Biochemist: The target is a bacterial PIN domain-containing protein, with this sequence: MKVVFDSNILIAALLFPGGRAEAAVANILDGVDDLLISRPIIQEVLSVLATKFSRDKEEFSRVAVVLGEMGELVEPSRRLSVFRDEPDNRILECAVEGEAEAIVTGDKTMLAVGEYEGIRLITLADYLGKPRGGKKRRP

The binder is a nanobody, which starts as: QWQLVESGGGLVQAGGSLRLSCTASGFISRSTSAGWYRQTAGNEREWVAFISILSFANYADSVKGRFTISRDNAKNTVYLQMNSLKPEDTAVYYCAAYDYSIARESWGQGTPVTVSS

Numbering each chain sequentially, how does the starting design sit?

Structural biologist: Every structure and binding change here is a computed prediction, not an observation. The nanobody meets a largely helical surface, mainly through CDR2. Its I53, L54 and F56 cover hydrophobic target residues including L14, V25, L29, V63 and M70. From CDR1, S31 hydrogen-bonds to target D30, and from CDR3, Y100 does the same to target E22.

Biochemist: Call the best design so far the parent. Binder A103, in CDR3, has no lasting contact with the target. With A103G, is binding tightened or loosened?

Structural biologist: Seemingly neither, in the prediction. Glycine makes no lasting contact either, so the missing methyl group probably matters little. The parent stays.

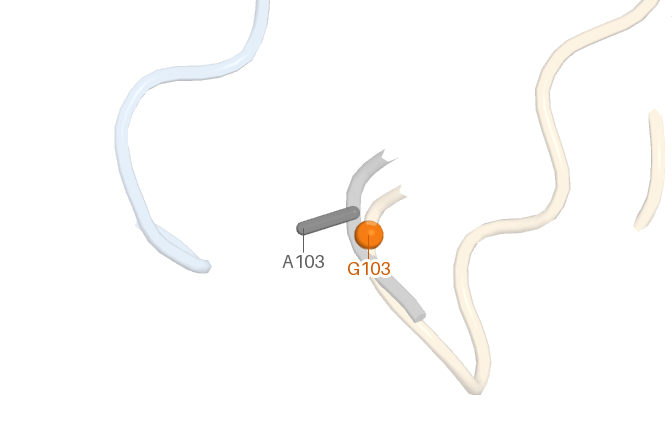
A103G, with no target residue near enough to draw; close-ups show old side chains in gray, new ones in orange and target residues in blue. Throughout, dashed lines are the polar contacts of just the one model drawn; the discussion ignores those that don't recur across predictions.

Biochemist: In CDR2, S52 rests against target L14, and the backbone of A57 hydrogen-bonds to target R55. Would you estimate that S52G+A57G improves, impairs or maintains binding?

Structural biologist: It is predicted to improve it, and becomes the parent. G52 only grazes target P17 and E22, while the G57 backbone bonds to target R55 and E59. Binder F56 gains target F53, though binder L54 loses target V66 and binder N58 loses its bond to target R55. Glycines may let the loop settle differently, but I cannot credit either alone.

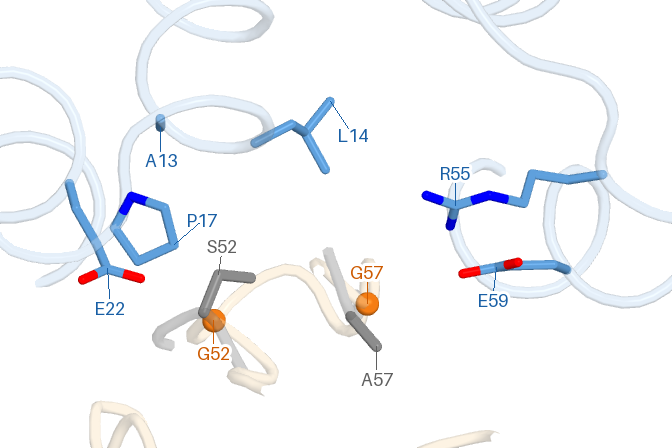
S52G+A57G, with target L14, P17, E22, R55 and E59.

Biochemist: Binder F56 now lies among target L14, L15, L49, F53, R55, E59 and V63, beside those G57 backbone bonds. Is the F56L+G57E variant a weaker or stronger partner?

Structural biologist: Weaker, the prediction suggests. L56 keeps only target L14, R55 and E59. E57 forms a salt bridge with target R62, but sits near the like charge of target E59. A less well filled hydrophobic patch, charge repulsion or both could be responsible.

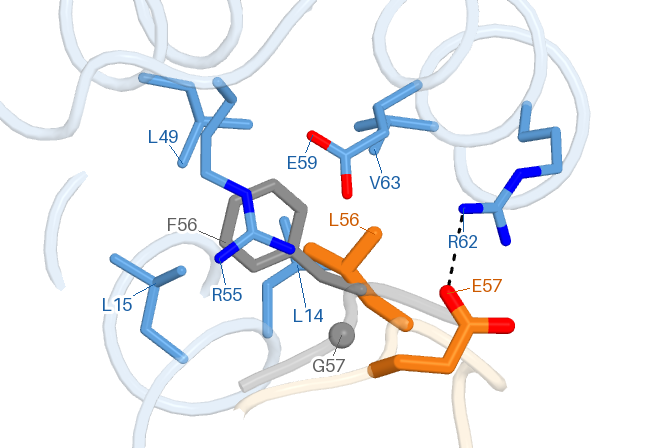
F56L+G57E, with target L14, L49, R55, E59, R62 and V63.

Biochemist: Binder N58, also in CDR2, only brushes target L14, L15 and P17. Does N58I tighten or loosen binding?

Structural biologist: Tightens it, by the look of the model. Isoleucine settles against target P17, and a nonpolar side chain plausibly suits the proline ring better than an amide does. I58 is carried forward.

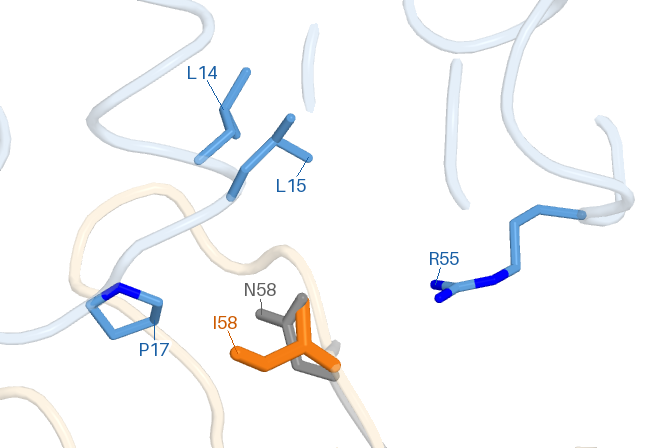
N58I, with target L14, L15, P17 and R55.

Biochemist: Binder G52 skims target P17 and E22, while S55, in the same loop, has no persistent contact. What is your estimate for G52S+S55G?

Structural biologist: It likely impairs binding, as computed. S52 regains target L14, and G55 still has no partner. The restored serine may undo a favorable loop shape, or another glycine may make the loop too mobile; the contacts alone don't explain it.

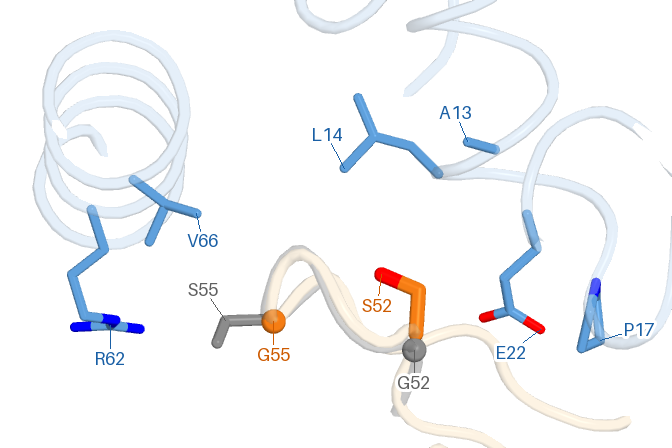
G52S+S55G, with target L14, P17, E22, R62 and V66.

Biochemist: Binder I58 leans on target P17. Does I58E make a weaker or stronger partner?

Structural biologist: Much weaker, it appears from the prediction. Glutamate gives up P17 and scarcely reaches target L15. Binder F56 also loses target L49, and binder Y59 loses target R55. Like the isoleucine result, this suggests a nonpolar site, where a charge would shed water with little in return.

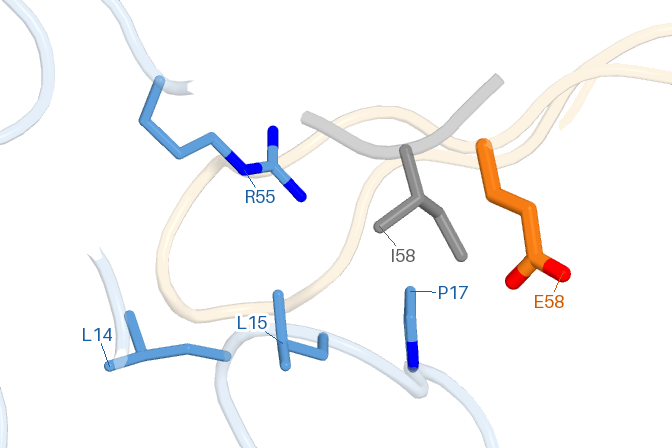
I58E, with target L14, L15, P17 and R55.

Biochemist: Binder I53, in CDR2, lies along target E22, V25, A26 and L29, with a backbone hydrogen bond to E22. With I53M, is binding tightened or loosened?

Structural biologist: Seemingly neither, as modelled, so the parent keeps isoleucine. Methionine covers the same four residues, though the backbone bond is gone. Its flexible, nonpolar chain probably adapts to the same helix face.

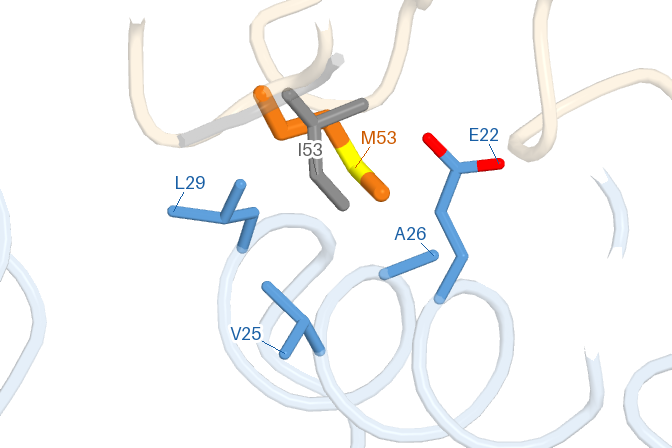
I53M, with target E22, V25, A26 and L29.

Biochemist: Binder G52 sits lightly by target P17 and E22, and G57 bonds through its backbone to target R55. Does G52Y+G57Y improve, impair or maintain binding?

Structural biologist: It is expected to impair it severely. The nanobody can no longer be placed reliably, so I cannot describe new contacts. Two large rings may not fit there, or the loop may need glycine's backbone freedom.

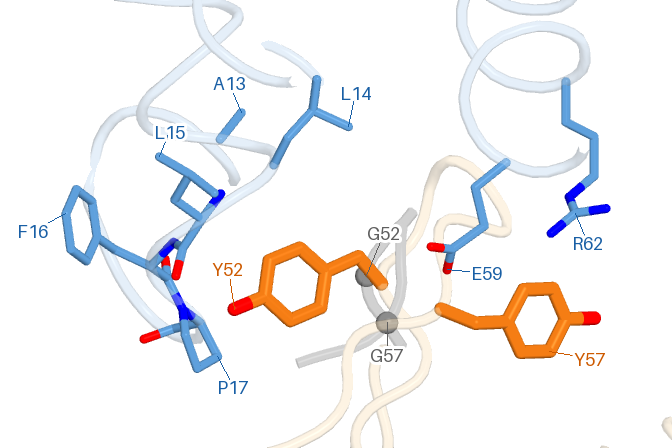
G52Y+G57Y, with target A13, L14, P17, E59 and R62.

Biochemist: Binder S33, in CDR1, has only a glancing contact with target E22, and binder S55 has no regular partner. Is S33K+S55W weaker or stronger?

Structural biologist: Weaker, according to the model. Yet K33 forms a salt bridge with target E22, and W55 lies against target R62 and V66, so the contacts don't account for it. Burying lysine or accommodating tryptophan may cost more than it returns.

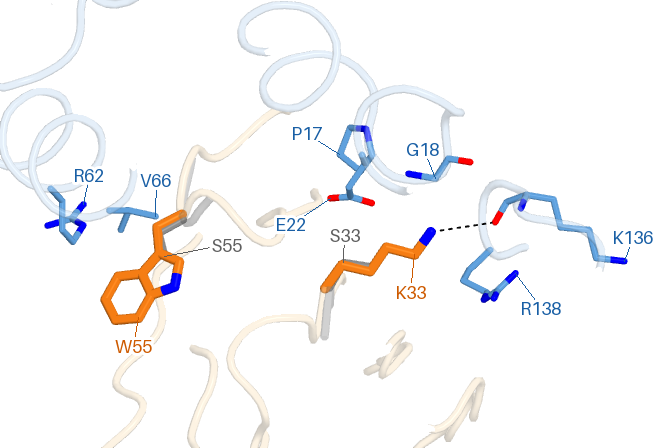
S33K+S55W, with target P17, G18, E22, R62 and V66.

Biochemist: Take binder G52 again, just reaching target P17 and E22, and I53, on the target helix from E22 to L29. Does G52Y+I53M tighten or loosen binding?

Structural biologist: Loosens it greatly, by the look of the prediction, and no dependable arrangement of the complex emerges. Since I53M alone changes little, the tyrosine is the likely cause, perhaps because position 52 has no room for a ring.

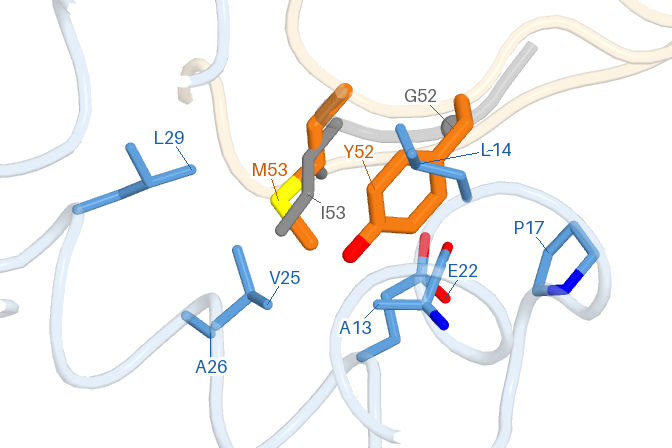
G52Y+I53M, with target L14, P17, E22, V25, A26 and L29.

Biochemist: Binder F50, in CDR2, rests on target P17, and I53 has those same helix contacts. How do you estimate F50Y+I53Y affects binding?

Structural biologist: The computed binding is far poorer. Y50 keeps target P17. Y53 reaches target A13, L14 and M70 and hydrogen-bonds to the backbone of target L10, but leaves E22 and A26. Binder L54 loses target V25, and binder Y100 loses target A23. The ring at 53 may intrude on L54's space, though the new hydroxyl at 50 could also contribute.

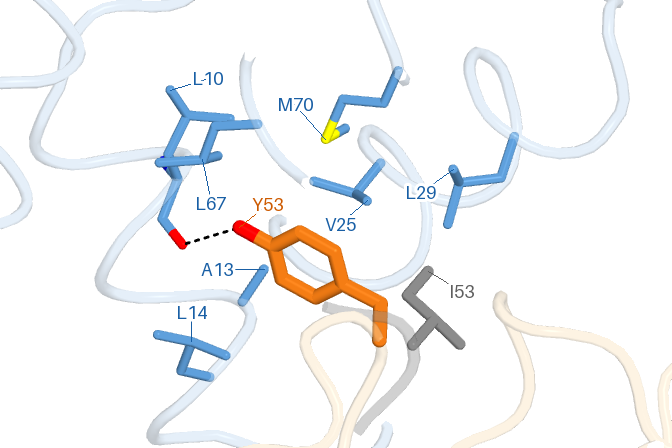
I53Y, with target L10, A13, L14, V25, L29 and M70.

Biochemist: Binder G57 has its backbone bond to target R55, and S101, in CDR3, grazes target D30. Is G57Y+S101K a weaker or stronger partner?

Structural biologist: Far weaker, the model suggests, with no trustworthy placement to inspect. Each variant that replaces G57 has fared worse, which hints that glycine suits this spot, but each also carries a second substitution.

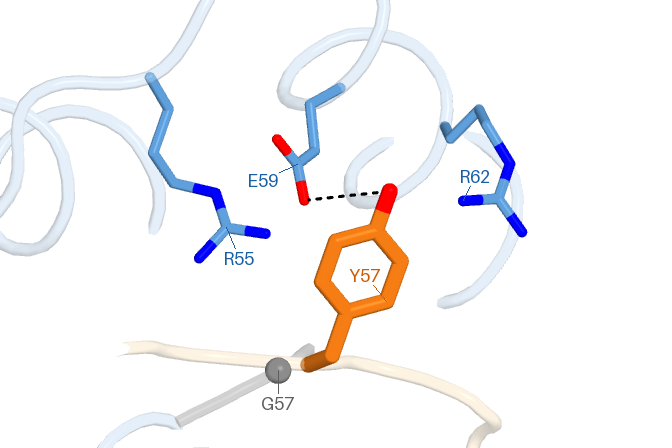
G57Y, with target R55, E59 and R62.

Biochemist: Binder L54, in CDR2, nestles among target L14, V25, L67 and M70. With L54I, is binding tightened or loosened?

Structural biologist: Loosened, in the prediction. Isoleucine keeps the first three, but trades target M70 for V66. The two side chains are equal in size and similarly hydrophobic, so shape probably decides: branching next to the backbone seems to fit less well.

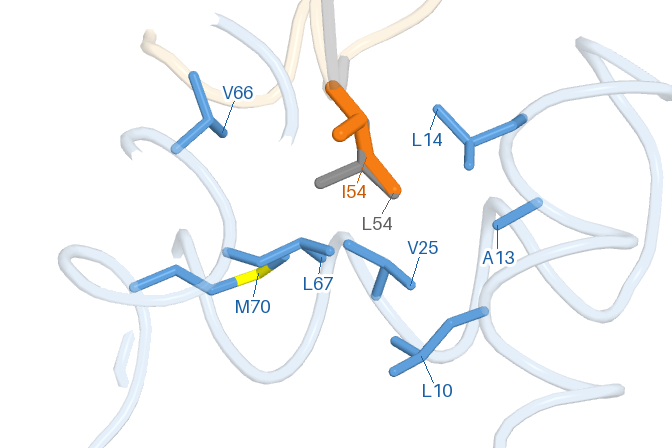
L54I, with target L14, V25, V66, L67 and M70.

Biochemist: Binder F56 contacts target L14, L49, F53, R55, E59 and V63, while S101 hardly meets target D30. Would F56K+S101T improve, impair or maintain binding?

Structural biologist: It likely impairs predicted binding sharply, and the nanobody's position becomes uncertain. Putting a charge where a ring fills a mostly hydrophobic patch is the plausible cause, although S101T is not separately cleared.

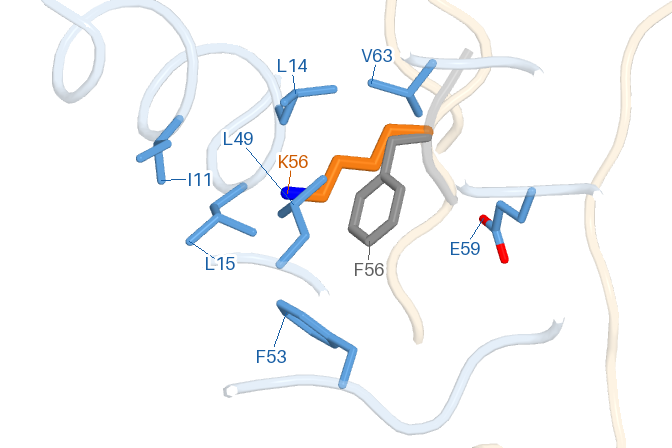
F56K, laid onto the parent's pose, with target L14, L49, F53, E59 and V63.

Biochemist: Binder Y100 hydrogen-bonds to target E22 and lies over E22, A23 and A26. Is the Y100A variant weaker or stronger?

Structural biologist: Much weaker, as computed. Alanine retains only a faint contact with target E22. Binder R30 picks up target L29 and binder Y98 picks up target G18, but these apparently cannot replace a ring covering two small alanines and a hydroxyl engaging the glutamate.

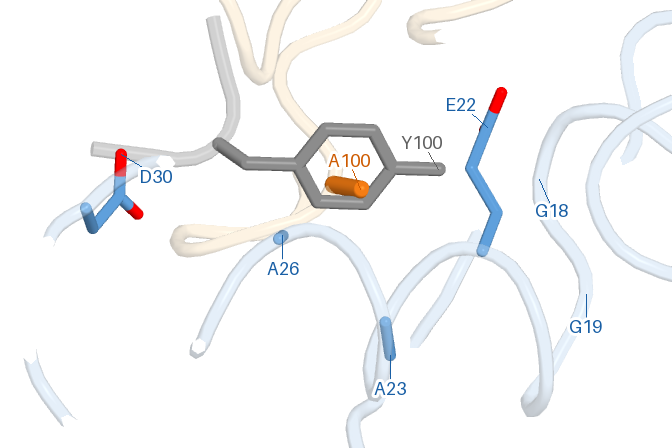
Y100A, with target G18, E22, A23 and A26.

Biochemist: Binder S31 touches target A26 and hydrogen-bonds to D30, next to where binder I53 covers target E22, V25, A26 and L29. Does S31R+I53L tighten or loosen binding?

Structural biologist: Loosens it, going by the model. R31 meets target L29 and forms a salt bridge with D30, but leaves A26. L53 keeps all of isoleucine's contacts. The contacts offer no clear reason; arginine's bulk or leucine's different branching might fit less comfortably.

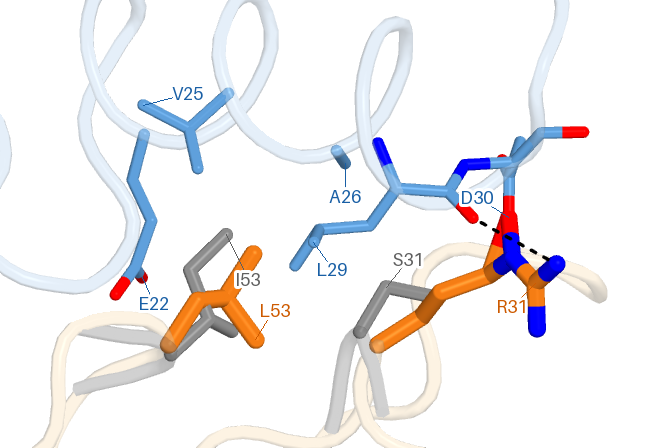
S31R+I53L, with target E22, V25, A26, L29 and D30.

Biochemist: Neither binder S55 in CDR2 nor R104 in CDR3 holds a lasting target contact. What is your estimate for S55L+R104Y?

Structural biologist: It is predicted to improve binding, and both substitutions are kept. L55 rests against target V66, while Y104 remains without a stable partner. Leucine plausibly extends the hydrophobic interface, but an indirect effect from position 104, such as removing its charge, cannot be excluded.

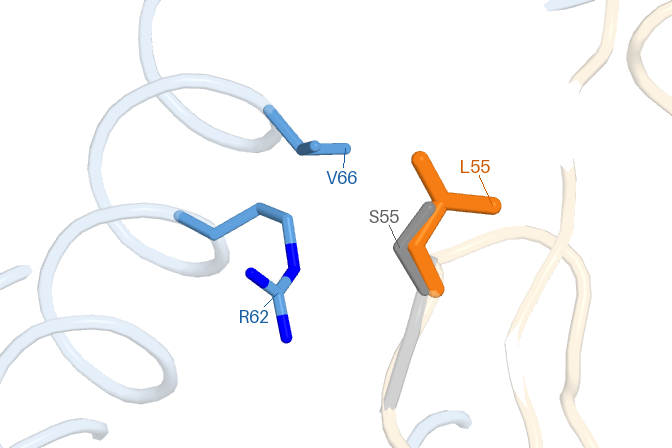
S55L, with target R62 and V66.

Biochemist: Which design comes out best overall?

Structural biologist: That one, carrying S52G+S55L+A57G+N58I+R104Y. It is predicted to bind far better than the starting design, and its interface is modelled with confidence. Its sequence is: QWQLVESGGGLVQAGGSLRLSCTASGFISRSTSAGWYRQTAGNEREWVAFIGILLFGIYADSVKGRFTISRDNAKNTVYLQMNSLKPEDTAVYYCAAYDYSIAYESWGQGTPVTVSS

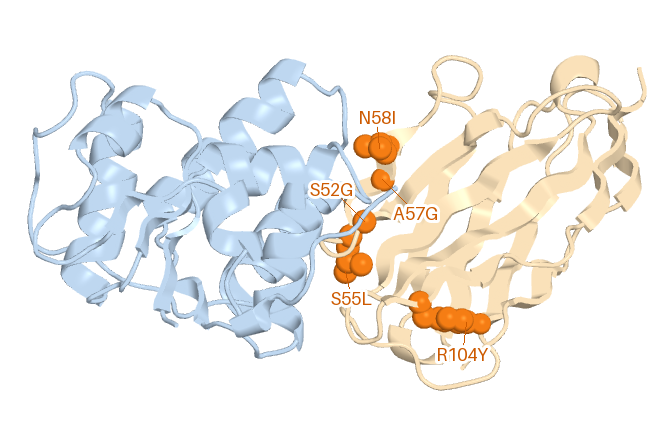
The final complex, with the target in pale blue, the binder in pale orange and side chains that differ from the start as orange spheres.

Biochemist: So what does this target want from a binder?

Structural biologist: The predictions favor a hydrophobic CDR2 with closely matched shapes. That means isoleucine or methionine at binder position 53 along target V25, A26 and L29, leucine rather than isoleucine at 54 toward target M70, phenylalanine at 56 against target L14, L49, F53 and V63, and isoleucine at 58 on target P17. Outside that loop, they favor tyrosine at 100, bonding to target E22, and the best design retains S31 at target D30. Glycines at binder positions 52 and 57 and leucine at 55 also look favorable, though that evidence comes from paired substitutions.

They disfavor rings in place of those glycines, a negative charge at binder position 58 and trimming Y100 to alanine. Lysine at 56 and tyrosine at 53 are probably best avoided too. Nor is an added salt bridge enough: all three variants that gain one are predicted to bind less well than their parents.